Designing a minibinder for a DCC1-like oxidoreductase

How does a small helical protein hold on to a surface that mixes oily and charged groups? The site on this target, a DCC1-like thiol-disulfide oxidoreductase family protein from Natrinema, presents aromatic rings, prolines, cysteines and arginines across helices, strands and loops. A binder must cover nonpolar patches without depriving polar groups of partners. All structures and changes in binding described here come from computation, and none has been confirmed by measurement.

Target sequence: MFQRIAAKLSSTQSTPPQLVYDDTCNFCTLAAAFAVRHSNIESTGFSELTPTQRARLPPCYEACAHLLTDDAVYFCGRAMEETLVQIYPVLDSLFTVARRLPYYPWTREAIYHYISKYRGLTG

Starting binder, 92 residues: MSELEKLLKKIEKIAKKDPDNLFKHYKAFEDLEKYLEKKSEEEQDKLIEEIADYFVENLSDEEFSAVMYNGSNEFMDELWRVFQKKLIKKRQ

In silico complex, binder last:
């Protein structure tokens, strides 16, 4: 596993992490609201991106969720992991160990992509 | 052809011909990660610049997005940071 640059969650001050989500999706909006309520993150819908936030995102950013932190931009299933750690910090150890398993990153993104594909149907 | 060039062409081929195949992206990036892990930190920084240059030159925005969103590896934030700088320069 390649881990030479520590892209860790900021435990110090600065700007709260920003969860960027699909604000046309009701399920996504409810999930973002839950995350904001139970952690120190903020949320921004795709339609509400500031120019500064947009500059930190890839060209086809509507393809998945992102978590913007001071040090890094997390994508898709990885963004969900880091958001969950903000809500339930004990999960950090679980995800750290899981990422060492050879097929875990692929499985994580497969699950995320599957859920994302049908997000309009699940509400 | 260098080992790095072989690895990058493999990723490029997947991005162009089979962009939604998560497993192919994962395996190709796993091979690239293993190659980079053998290098010193200074060499890694240099190689990440070369990787970013290769992708800027050879991939469209859609193909690059497939690489970033389907690649599922642990150096994407480093790659994106370098790539973002190059994309901003190109768009000026």
């Amino acid at each position: 596993m390649f881990q030479r640059i520590a892209a860790k969650l900021s435990s110090t001050q600065s700007t709260p992490p920003q969860l960027v989500y699909d604000d046309t999706c009701n399920f996504c909006t409810l999930a973002a609201a839950f995350a904001v309520r139970h952690s120190n993150i903020e949320s921004t819908g795709f339609s509400e991106l500031t120019p500064t936030q947009r500059a930190r995102l890839p060209p086809c950013y509507e393809a998945c969720a992102h978590l913007l932190t001071d040090d890094a931009v997390y994508f898709c299933g990885r963004a969900m992991e880091e958001t969950l750690v903000q809500i339930y910090p004990v999960l950090d150890s679980l995800f750290t160990v899981a990422r060492r398993l050879p097929y875990y990153p692929w499985t994580r993104e497969a699950i995320y992509h599957y859920i994302s594909k049908y997000r309009g149907l699940t509400g | 052809m260098s080992e790095l060039e072989k690895l990058l062409k493999k990723i490029e081929k997947i991005a162009k011909k089979d962009p939604d195949n998560l497993f192919k992206h994962y395996k190709a990036f796993e091979d690239l990660e293993k190659y980079l892990e053998k290098k010193s930190e200074e060499e890694q920084d240099k190689l990440i610049e070369e990787i970013a240059d290769y992708f800027v030159e050879n991939l469209s925005d859609e193909e690059f997005s497939a690489v970033m969103y389907n690649g599922s590896n642990e150096f994407m934030d480093e790659l994106w940071r370098v790539f973002q700088k190059k994309l901003i320069k190109k768009r000026q």

Each trial makes one or more swaps in the binder and is compared with the parent, the best design up to that point.

1. Q: Binder Glu78, in helix 5, only grazes target Ile5. Is E78M predicted to let the binder engage the target more strongly? A: No, less strongly. Methionine rests against target Arg4, while binder Tyr26 loses target Tyr103 and binder Met68 loses target Phe75. Removing a negative charge near an arginine may be part of the cost.

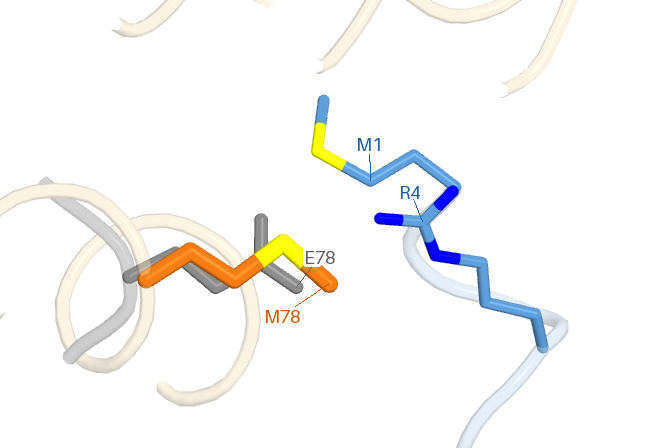
E78M near target Met1 and Arg4, with the old binder overlaid on the new pose; in close-ups the old side chain is gray, the new one orange and the target blue. Here and below, any dashes link polar atoms that lie close in one sampled model; the description keeps to bonds found in a majority of the models.

2. Q: In helix 2, binder Tyr26 lies against target Tyr103, Pro105 and Trp106, and binder Glu33 against target Phe2. Is the Y26I, E33A variant predicted to be the better binder? A: No, predicted far worse. No reliable complex emerges. Isoleucine probably cannot replace a broad ring on this aromatic patch, though E33A may share the blame.

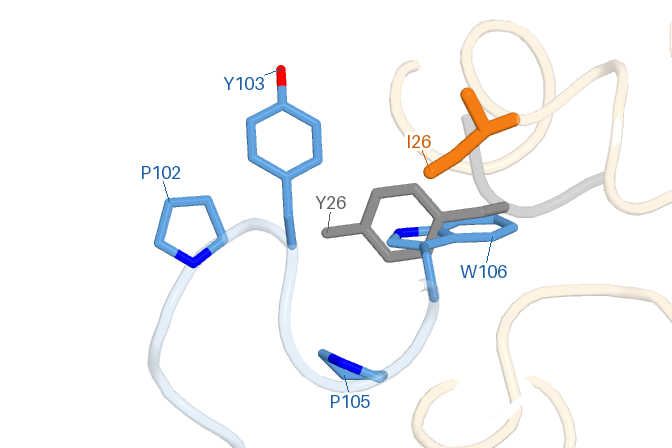
Y26I beside target Pro102, Tyr103, Pro105 and Trp106.

3. Q: Binder Ser65 hydrogen-bonds to the backbone of target Cys60, and binder Tyr69 nestles among target Pro58, Cys60, Ala63, Cys64, His66, Phe75 and Cys76. Binder Trp80 covers target Arg56 to Pro58, Val73 and Phe75, while binder Leu87 has no lasting contact. Would S65T, Y69A, W80D and L87A change predicted binding? A: Yes, it becomes far weaker, and the binder's placement is uncertain. Stripping large rings from a mostly nonpolar surface is a plausible cause, but the swaps cannot be separated.

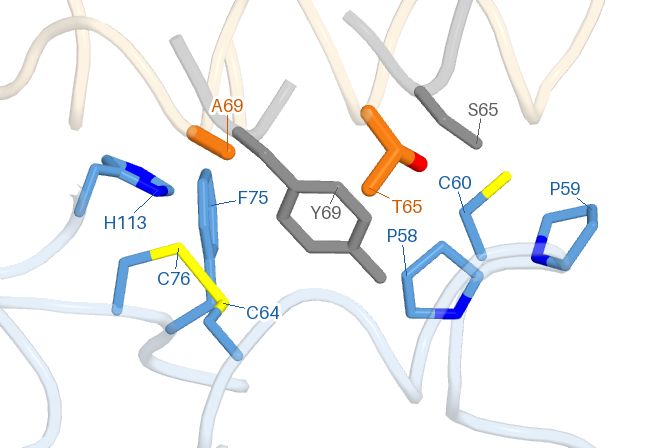
Y69A and S65T near target Pro58, Cys60, Cys64 and Phe75.

4. Q: Binder Glu78 brushes target Ile5. Would the shorter acid of E78D make a stronger or a weaker predicted candidate? A: Neither; it seems equivalent. Aspartate touches target Phe2 and Ile5, and binder Gln84 loses its hydrogen bond to the backbone of target Ala55. With the charge kept, length appears to matter little in this parent.

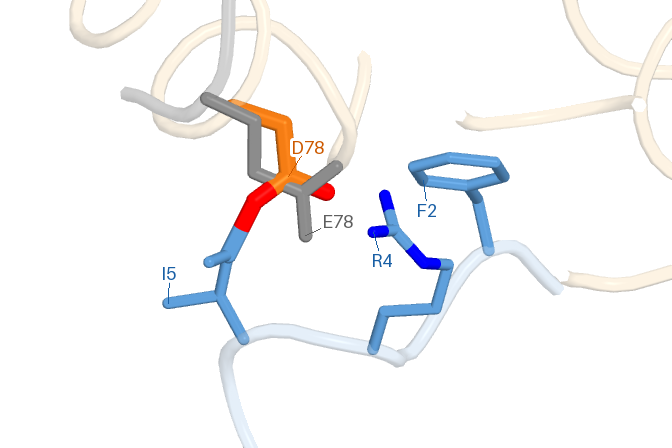
E78D beside target Phe2, Arg4 and Ile5.

5. Q: Binder Lys27, in helix 2, skims target Tyr103, as binder Glu78 does target Ile5. Do K27V and E78V leave predicted affinity intact? A: No, it drops. Binder Val27 has no lasting contact. Binder Val78 meets target Phe2 and Ile5, but binder Glu37 loses its hydrogen bonds to the backbone of target Met1 and Phe2. This fits a preference for an acid at 78, although K27V could contribute.

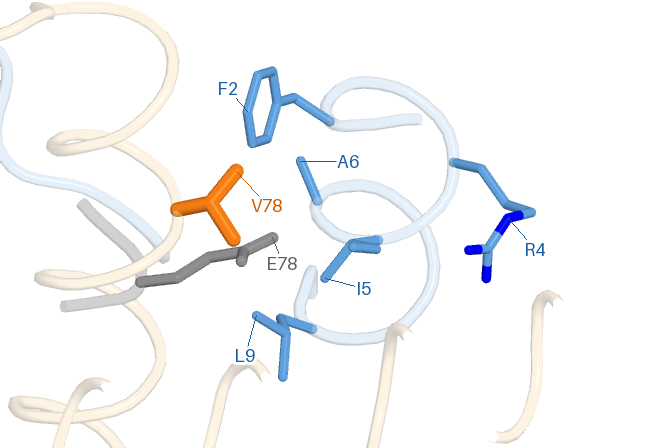
E78V near target Phe2, Arg4, Ile5, Ala6 and Leu9.

6. Q: Binder Glu33 touches target Phe2, and binder Glu78 is just within reach of target Ile5. Binder Glu37 hydrogen-bonds to the backbone of target Met1 and Phe2, and binder Ser65 to that of target Cys60. Are E33F, E37Y, S65V and E78V expected to strengthen engagement? A: No, they greatly weaken it, leaving no trustworthy binding arrangement. Replacing polar groups with greasier ones probably sacrifices those hydrogen bonds, though no single swap can be blamed.

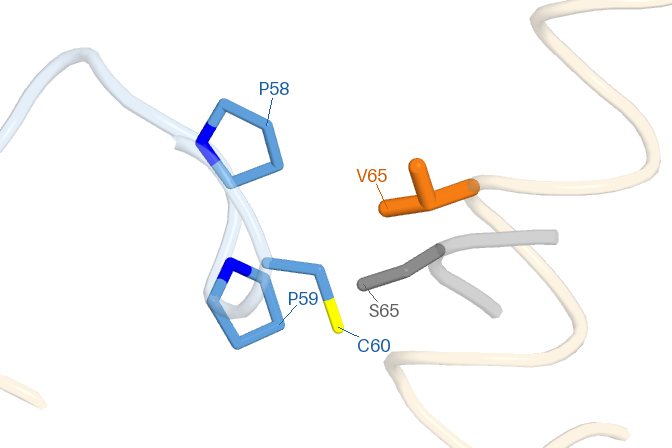
S65V beside target Pro58, Pro59 and Cys60.

7. Q: Binder Lys89, near the end of helix 5, makes no persistent contact with the target. Is the K89E variant predicted to be the better binder? A: No, predicted comparable. Glutamate finds no partner either, although binder Phe64 picks up target Pro59. Reversing a charge away from the interface seems to have little effect.

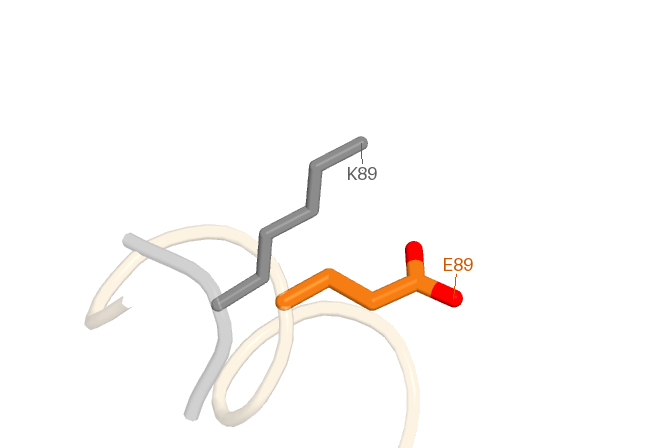
K89E, with no target residue close enough to show.

8. Q: Binder Ala66 sits in helix 4 without steadily touching the target. Would A66S leave the binder binding any differently in the prediction? A: No, essentially no differently. Serine also stays clear of the target, so its added hydroxyl presumably has nothing to offer the interface.

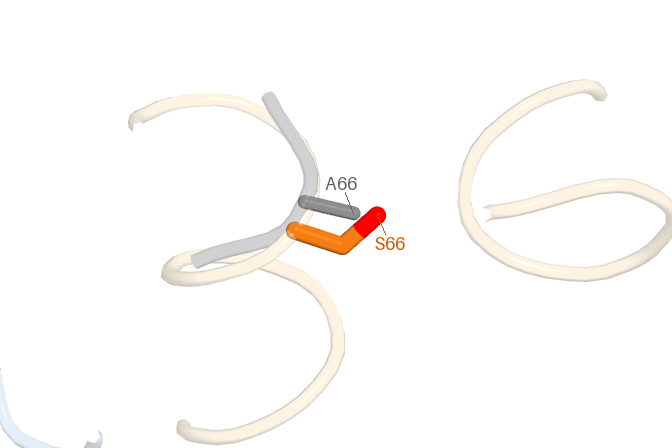
A66S, with no target residue nearby to draw.

9. Q: In helix 3, binder Gln44 touches target Phe2 and hydrogen-bonds to target Arg4, while binder Ile48 grazes both. Binder Asp77 meets target Ala72, and binder Gln84 bonds to the backbone of target Ala55. Would Q44L, I48V, D77L and Q84N make a stronger or a weaker predicted candidate? A: Neither, it seems. Binder Leu44 and Val48 fall out of contact, Leu77 brushes target Val73 and Arg78, and Asn84 keeps the backbone bond. Binder Glu37 and Asp45 also lose polar links to the target's N-terminus. The contacts do not explain why this costs so little.

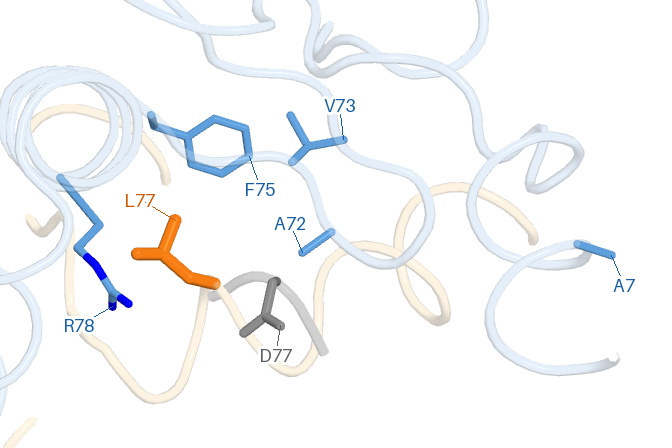
D77L near target Ala72, Val73, Phe75 and Arg78.

10. Q: Binder Leu22, in helix 2, fits against target Ala110 and His113; binder Arg91 has no regular partner. Do L22F and R91K leave predicted affinity intact? A: No, it drops sharply, and the complex cannot be modelled with confidence. Phenylalanine may be too bulky against this target helix. It is the likelier culprit, but the trial does not isolate it.

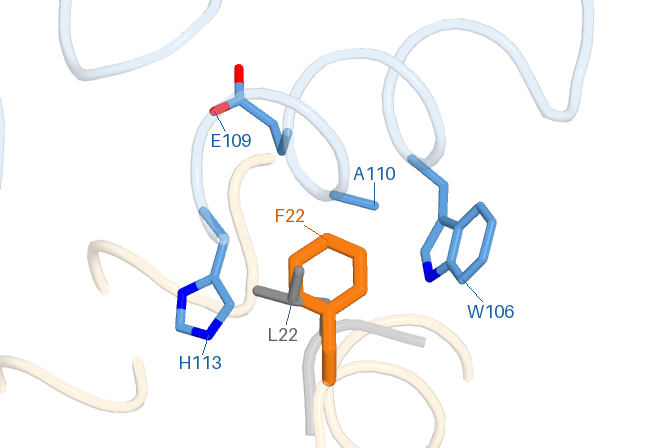
L22F beside target Trp106, Glu109, Ala110 and His113.

11. Q: Binder Lys39 in a loop, Val56 in helix 3 and Ala66 all lack lasting target contacts, and binder Glu78 grazes target Ile5. Are K39Y, V56I, A66S and E78D predicted to strengthen engagement? A: Yes, and this variant becomes the parent. Binder Asp78 forms a salt bridge with target Arg4, and binder Asp77 bonds to the backbone of target Val73. The other swapped residues remain off the interface. Since A66S and E78D are each neutral alone, the gain may come from K39Y, V56I or the combination.

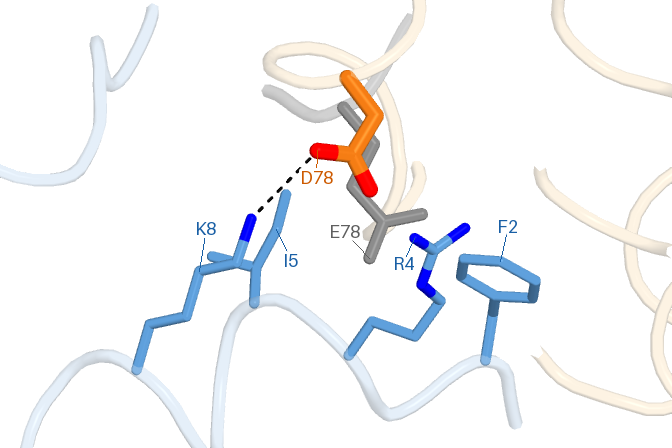
E78D near target Phe2, Arg4, Ile5 and Lys8.

12. Q: Binder Phe23, in helix 2, leans on target Tyr103 and Trp106, and binder Arg81 hydrogen-bonds to the backbone of target Asp71. Is the F23V, R81H variant predicted to be the better binder? A: No, predicted worse. Binder Val23 reaches only target Trp106, His81 loses contact, and Tyr26 loses a hydrogen bond to the backbone of target Tyr103. Both replacements are shorter, and either loss of reach could be responsible.

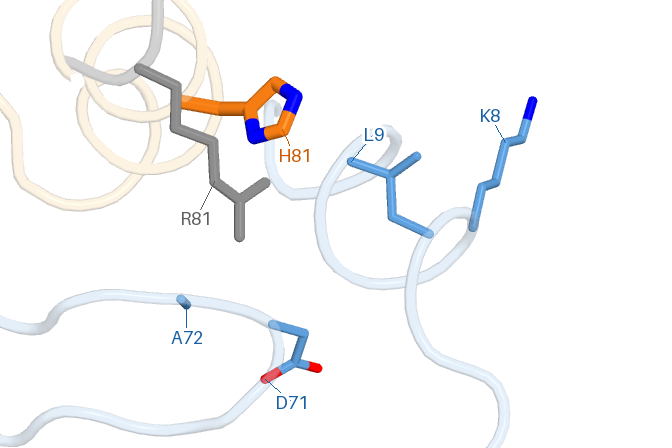
R81H near target Lys8, Leu9, Asp71 and Ala72.

13. Q: Binder Glu74, early in helix 5, touches target Met1 and forms a salt bridge with target Arg78. Would E74L change predicted binding? A: Yes, it becomes weaker. Leucine lies against target Pro105 and Glu109 instead. Binder Asp77 takes over the bridge to target Arg78, but binder Glu33 and Leu36 lose target Phe2, and binder Tyr26 loses target Pro105. An acid probably suits this arginine-bearing region better and helps seat the binder.

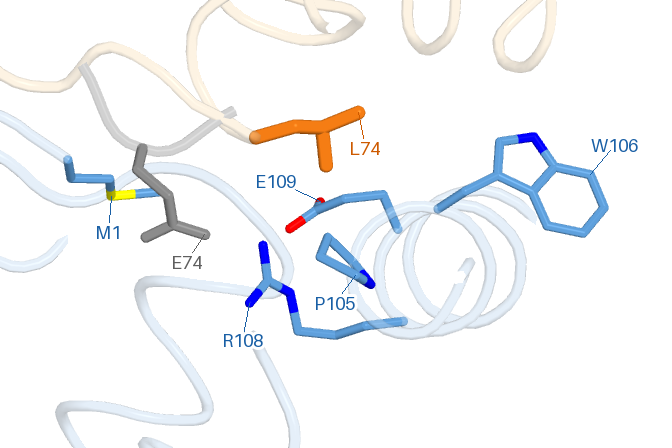
E74L near target Met1, Pro105, Arg108 and Glu109, with the old binder overlaid on the new pose.

14. Q: Binder Met68 touches target Phe75, and binder Ser72, in a loop, has no steady partner. Binder Glu74 and Asp78 pair with target Arg78 and Arg4, respectively. Would M68L, S72M, E74L and D78E make a stronger or a weaker predicted candidate? A: Weaker, it seems. Binder Leu68 adds target Pro58, Met72 finds nothing, Leu74 again meets target Pro105 and Glu109, and Glu78 only skims target Arg4. Both salt bridges go, and E74L, unfavorable alone, may account for the decline.

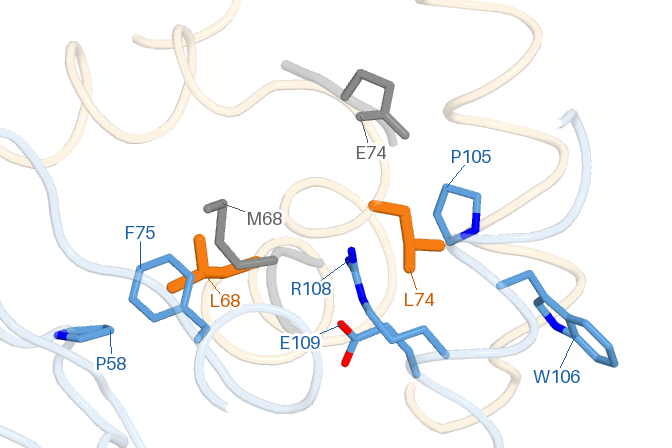
E74L and M68L near target Pro58, Phe75, Pro105 and Glu109, with the old binder overlaid on the new pose.

15. Q: Binder Glu33 touches target Phe2, and binder Glu62 grazes target Cys60. Binder Tyr69 fills its pocket and hydrogen-bonds to target His66, while binder Asp77 contacts target Ala72 and Val73. Do E33K, E62K, Y69F and D77S leave predicted affinity intact? A: Yes, it is intact. Binder Phe69 keeps the same packing without the bond to target His66, suggesting that the ring matters more than the hydroxyl. Binder Lys33 loses contact, Lys62 still grazes target Cys60, and Ser77 keeps the bond to the backbone of target Val73. A new salt bridge from binder Glu74 to target Arg99 may offset the losses.

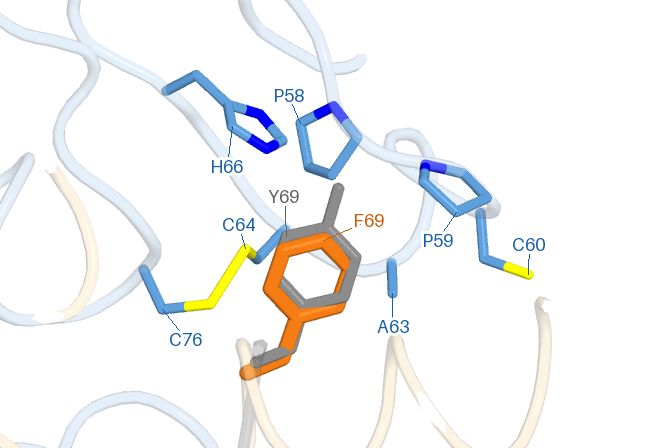
Y69F among target Pro58, Cys60, Ala63, Cys64, His66 and Cys76.

16. Q: Binder Glu62 sits at the edge of target Cys60, and binder Tyr69 occupies the pocket lined by target Pro58, Cys64, Phe75 and their neighbors. Are E62L and Y69R expected to strengthen engagement? A: No, they greatly weaken it. Binder Leu62 remains peripheral, but Arg69 retains only target Ala63. A flexible, charged side chain probably cannot stand in for a ring here, which makes Y69R the main suspect.

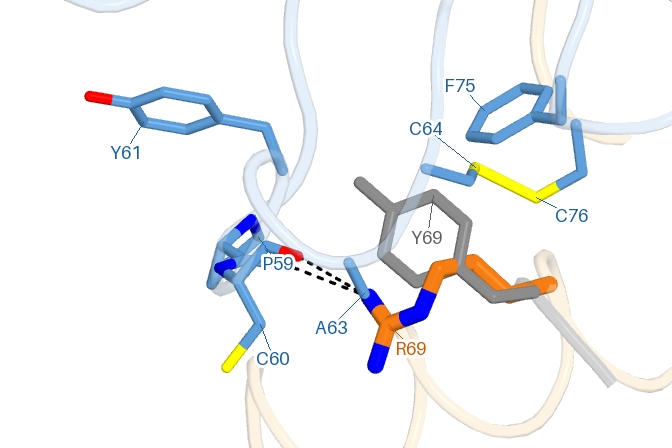
Y69R near target Cys60, Tyr61, Ala63, Cys64 and Phe75.

17. Q: Binder Trp80 spreads over target Arg56 to Pro59 and Phe75, hydrogen-bonding to the backbone of target Arg56. Is the W80S variant predicted to be the better binder? A: Yes, predicted better, and it becomes the parent. Serine touches target Phe75 and bonds to the backbone of target Val73. Binder Phe64 gains target Pro58, and binder Ser65 bonds to the backbone of target Cys60, although binder Glu41 and Glu74 lose salt bridges. Tryptophan's bulk may have kept helix 4 from settling.

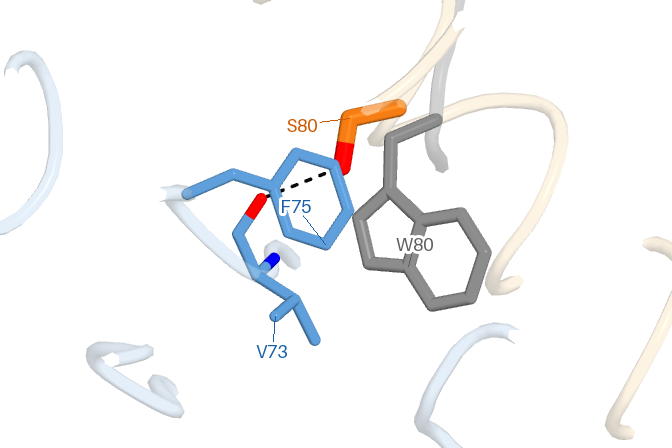
W80S beside target Val73 and Phe75, with the old binder overlaid on the new pose.

18. Q: Binder Ser80 contacts target Val73 and Phe75, while binder Phe83, a turn along helix 5, has no lasting target contact. Would S80Y and F83L change predicted binding? A: Yes, it becomes stronger, giving a new parent. Binder Tyr80 bonds to the backbone of target Arg56 and rests on target Pro58, Val73 and Phe75. Binder Leu83 stays off the interface, while binder Ile88 reaches target Ala55 and binder Arg91 bonds to the backbone of target Leu57. Tyrosine may fill the space without tryptophan's crowding, perhaps helped by the smaller neighbor at 83.

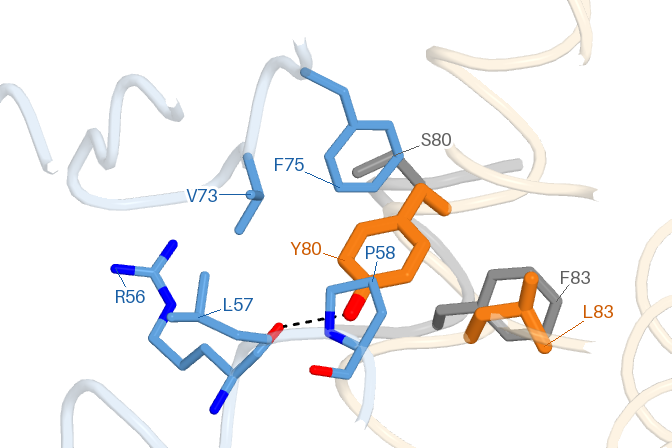
S80Y and F83L near target Arg56, Leu57, Pro58, Val73 and Phe75.

19. Q: Binder Tyr80 links the backbone of target Arg56 with target Pro58, Val73 and Phe75. With binder Leu83 retained, would Y80S make a stronger or a weaker predicted candidate? A: Far weaker, it seems. Serine makes only a hydrogen bond to the backbone of target Val73. This isolates tyrosine's value alongside Leu83 and argues that F83L alone does not explain the previous gain. Serine's advantage over tryptophan, seen with Phe83, evidently does not mean that smaller is always better.

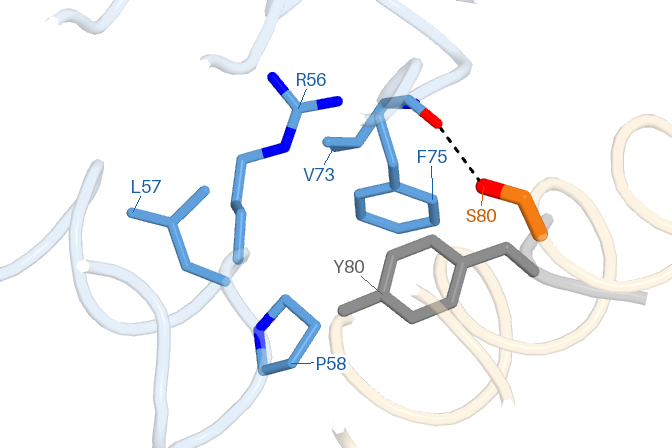
Y80S near target Arg56, Leu57, Pro58, Val73 and Phe75.

The best design is the one from trial 18. It differs from the start by K39Y, V56I, A66S, E78D, W80Y and F83L, and is predicted to bind far better, with a confidently modelled interface.

Final binder: MSELEKLLKKIEKIAKKDPDNLFKHYKAFEDLEKYLEKYSEEEQDKLIEEIADYFIENLSDEEFSSVMYNGSNEFMDDLYRVLQKKLIKKRQ

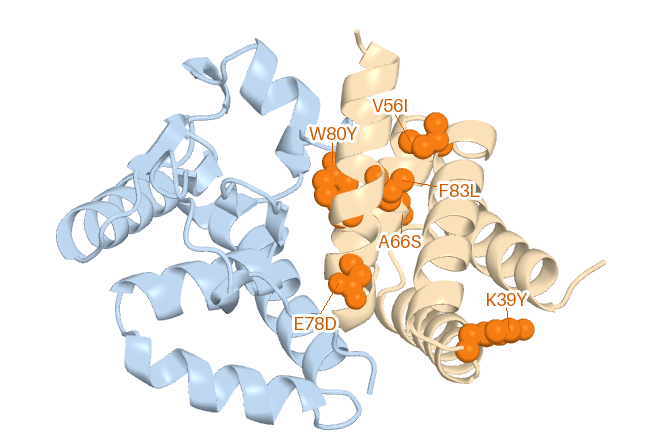
The whole final complex, with the target pale blue, the binder pale orange and side chains that differ from the start as orange spheres.

What does this target want from a binder? The predictions favor aromatic rings of suitable size at the heart of the interface. Binder position 69 takes tyrosine or phenylalanine in the pocket around target Pro58, Cys64 and Phe75. Binder position 80, with leucine at 83, favors tyrosine, which both covers nonpolar surface and bonds to the backbone of target Arg56. On helix 2, the predictions favor keeping binder Phe23 and Tyr26 against target Tyr103 and Trp106, and binder Leu22 against target Ala110 and His113, though that evidence comes from combined swaps.

Around this core they favor acids at binder positions 74 and 78, which in the final design pair with target Arg99 and Arg4. Binder Glu37 and Ser65 supply backbone hydrogen bonds, with less certain individual value. Binder positions 66 and 89 tolerate the swaps tried. The predictions advise against nonpolar replacements at 74 and 78 and against tryptophan or serine in place of Tyr80. More tentatively, they disfavor alanine or arginine at 69, smaller side chains at 23 and 26, and extra bulk at 22.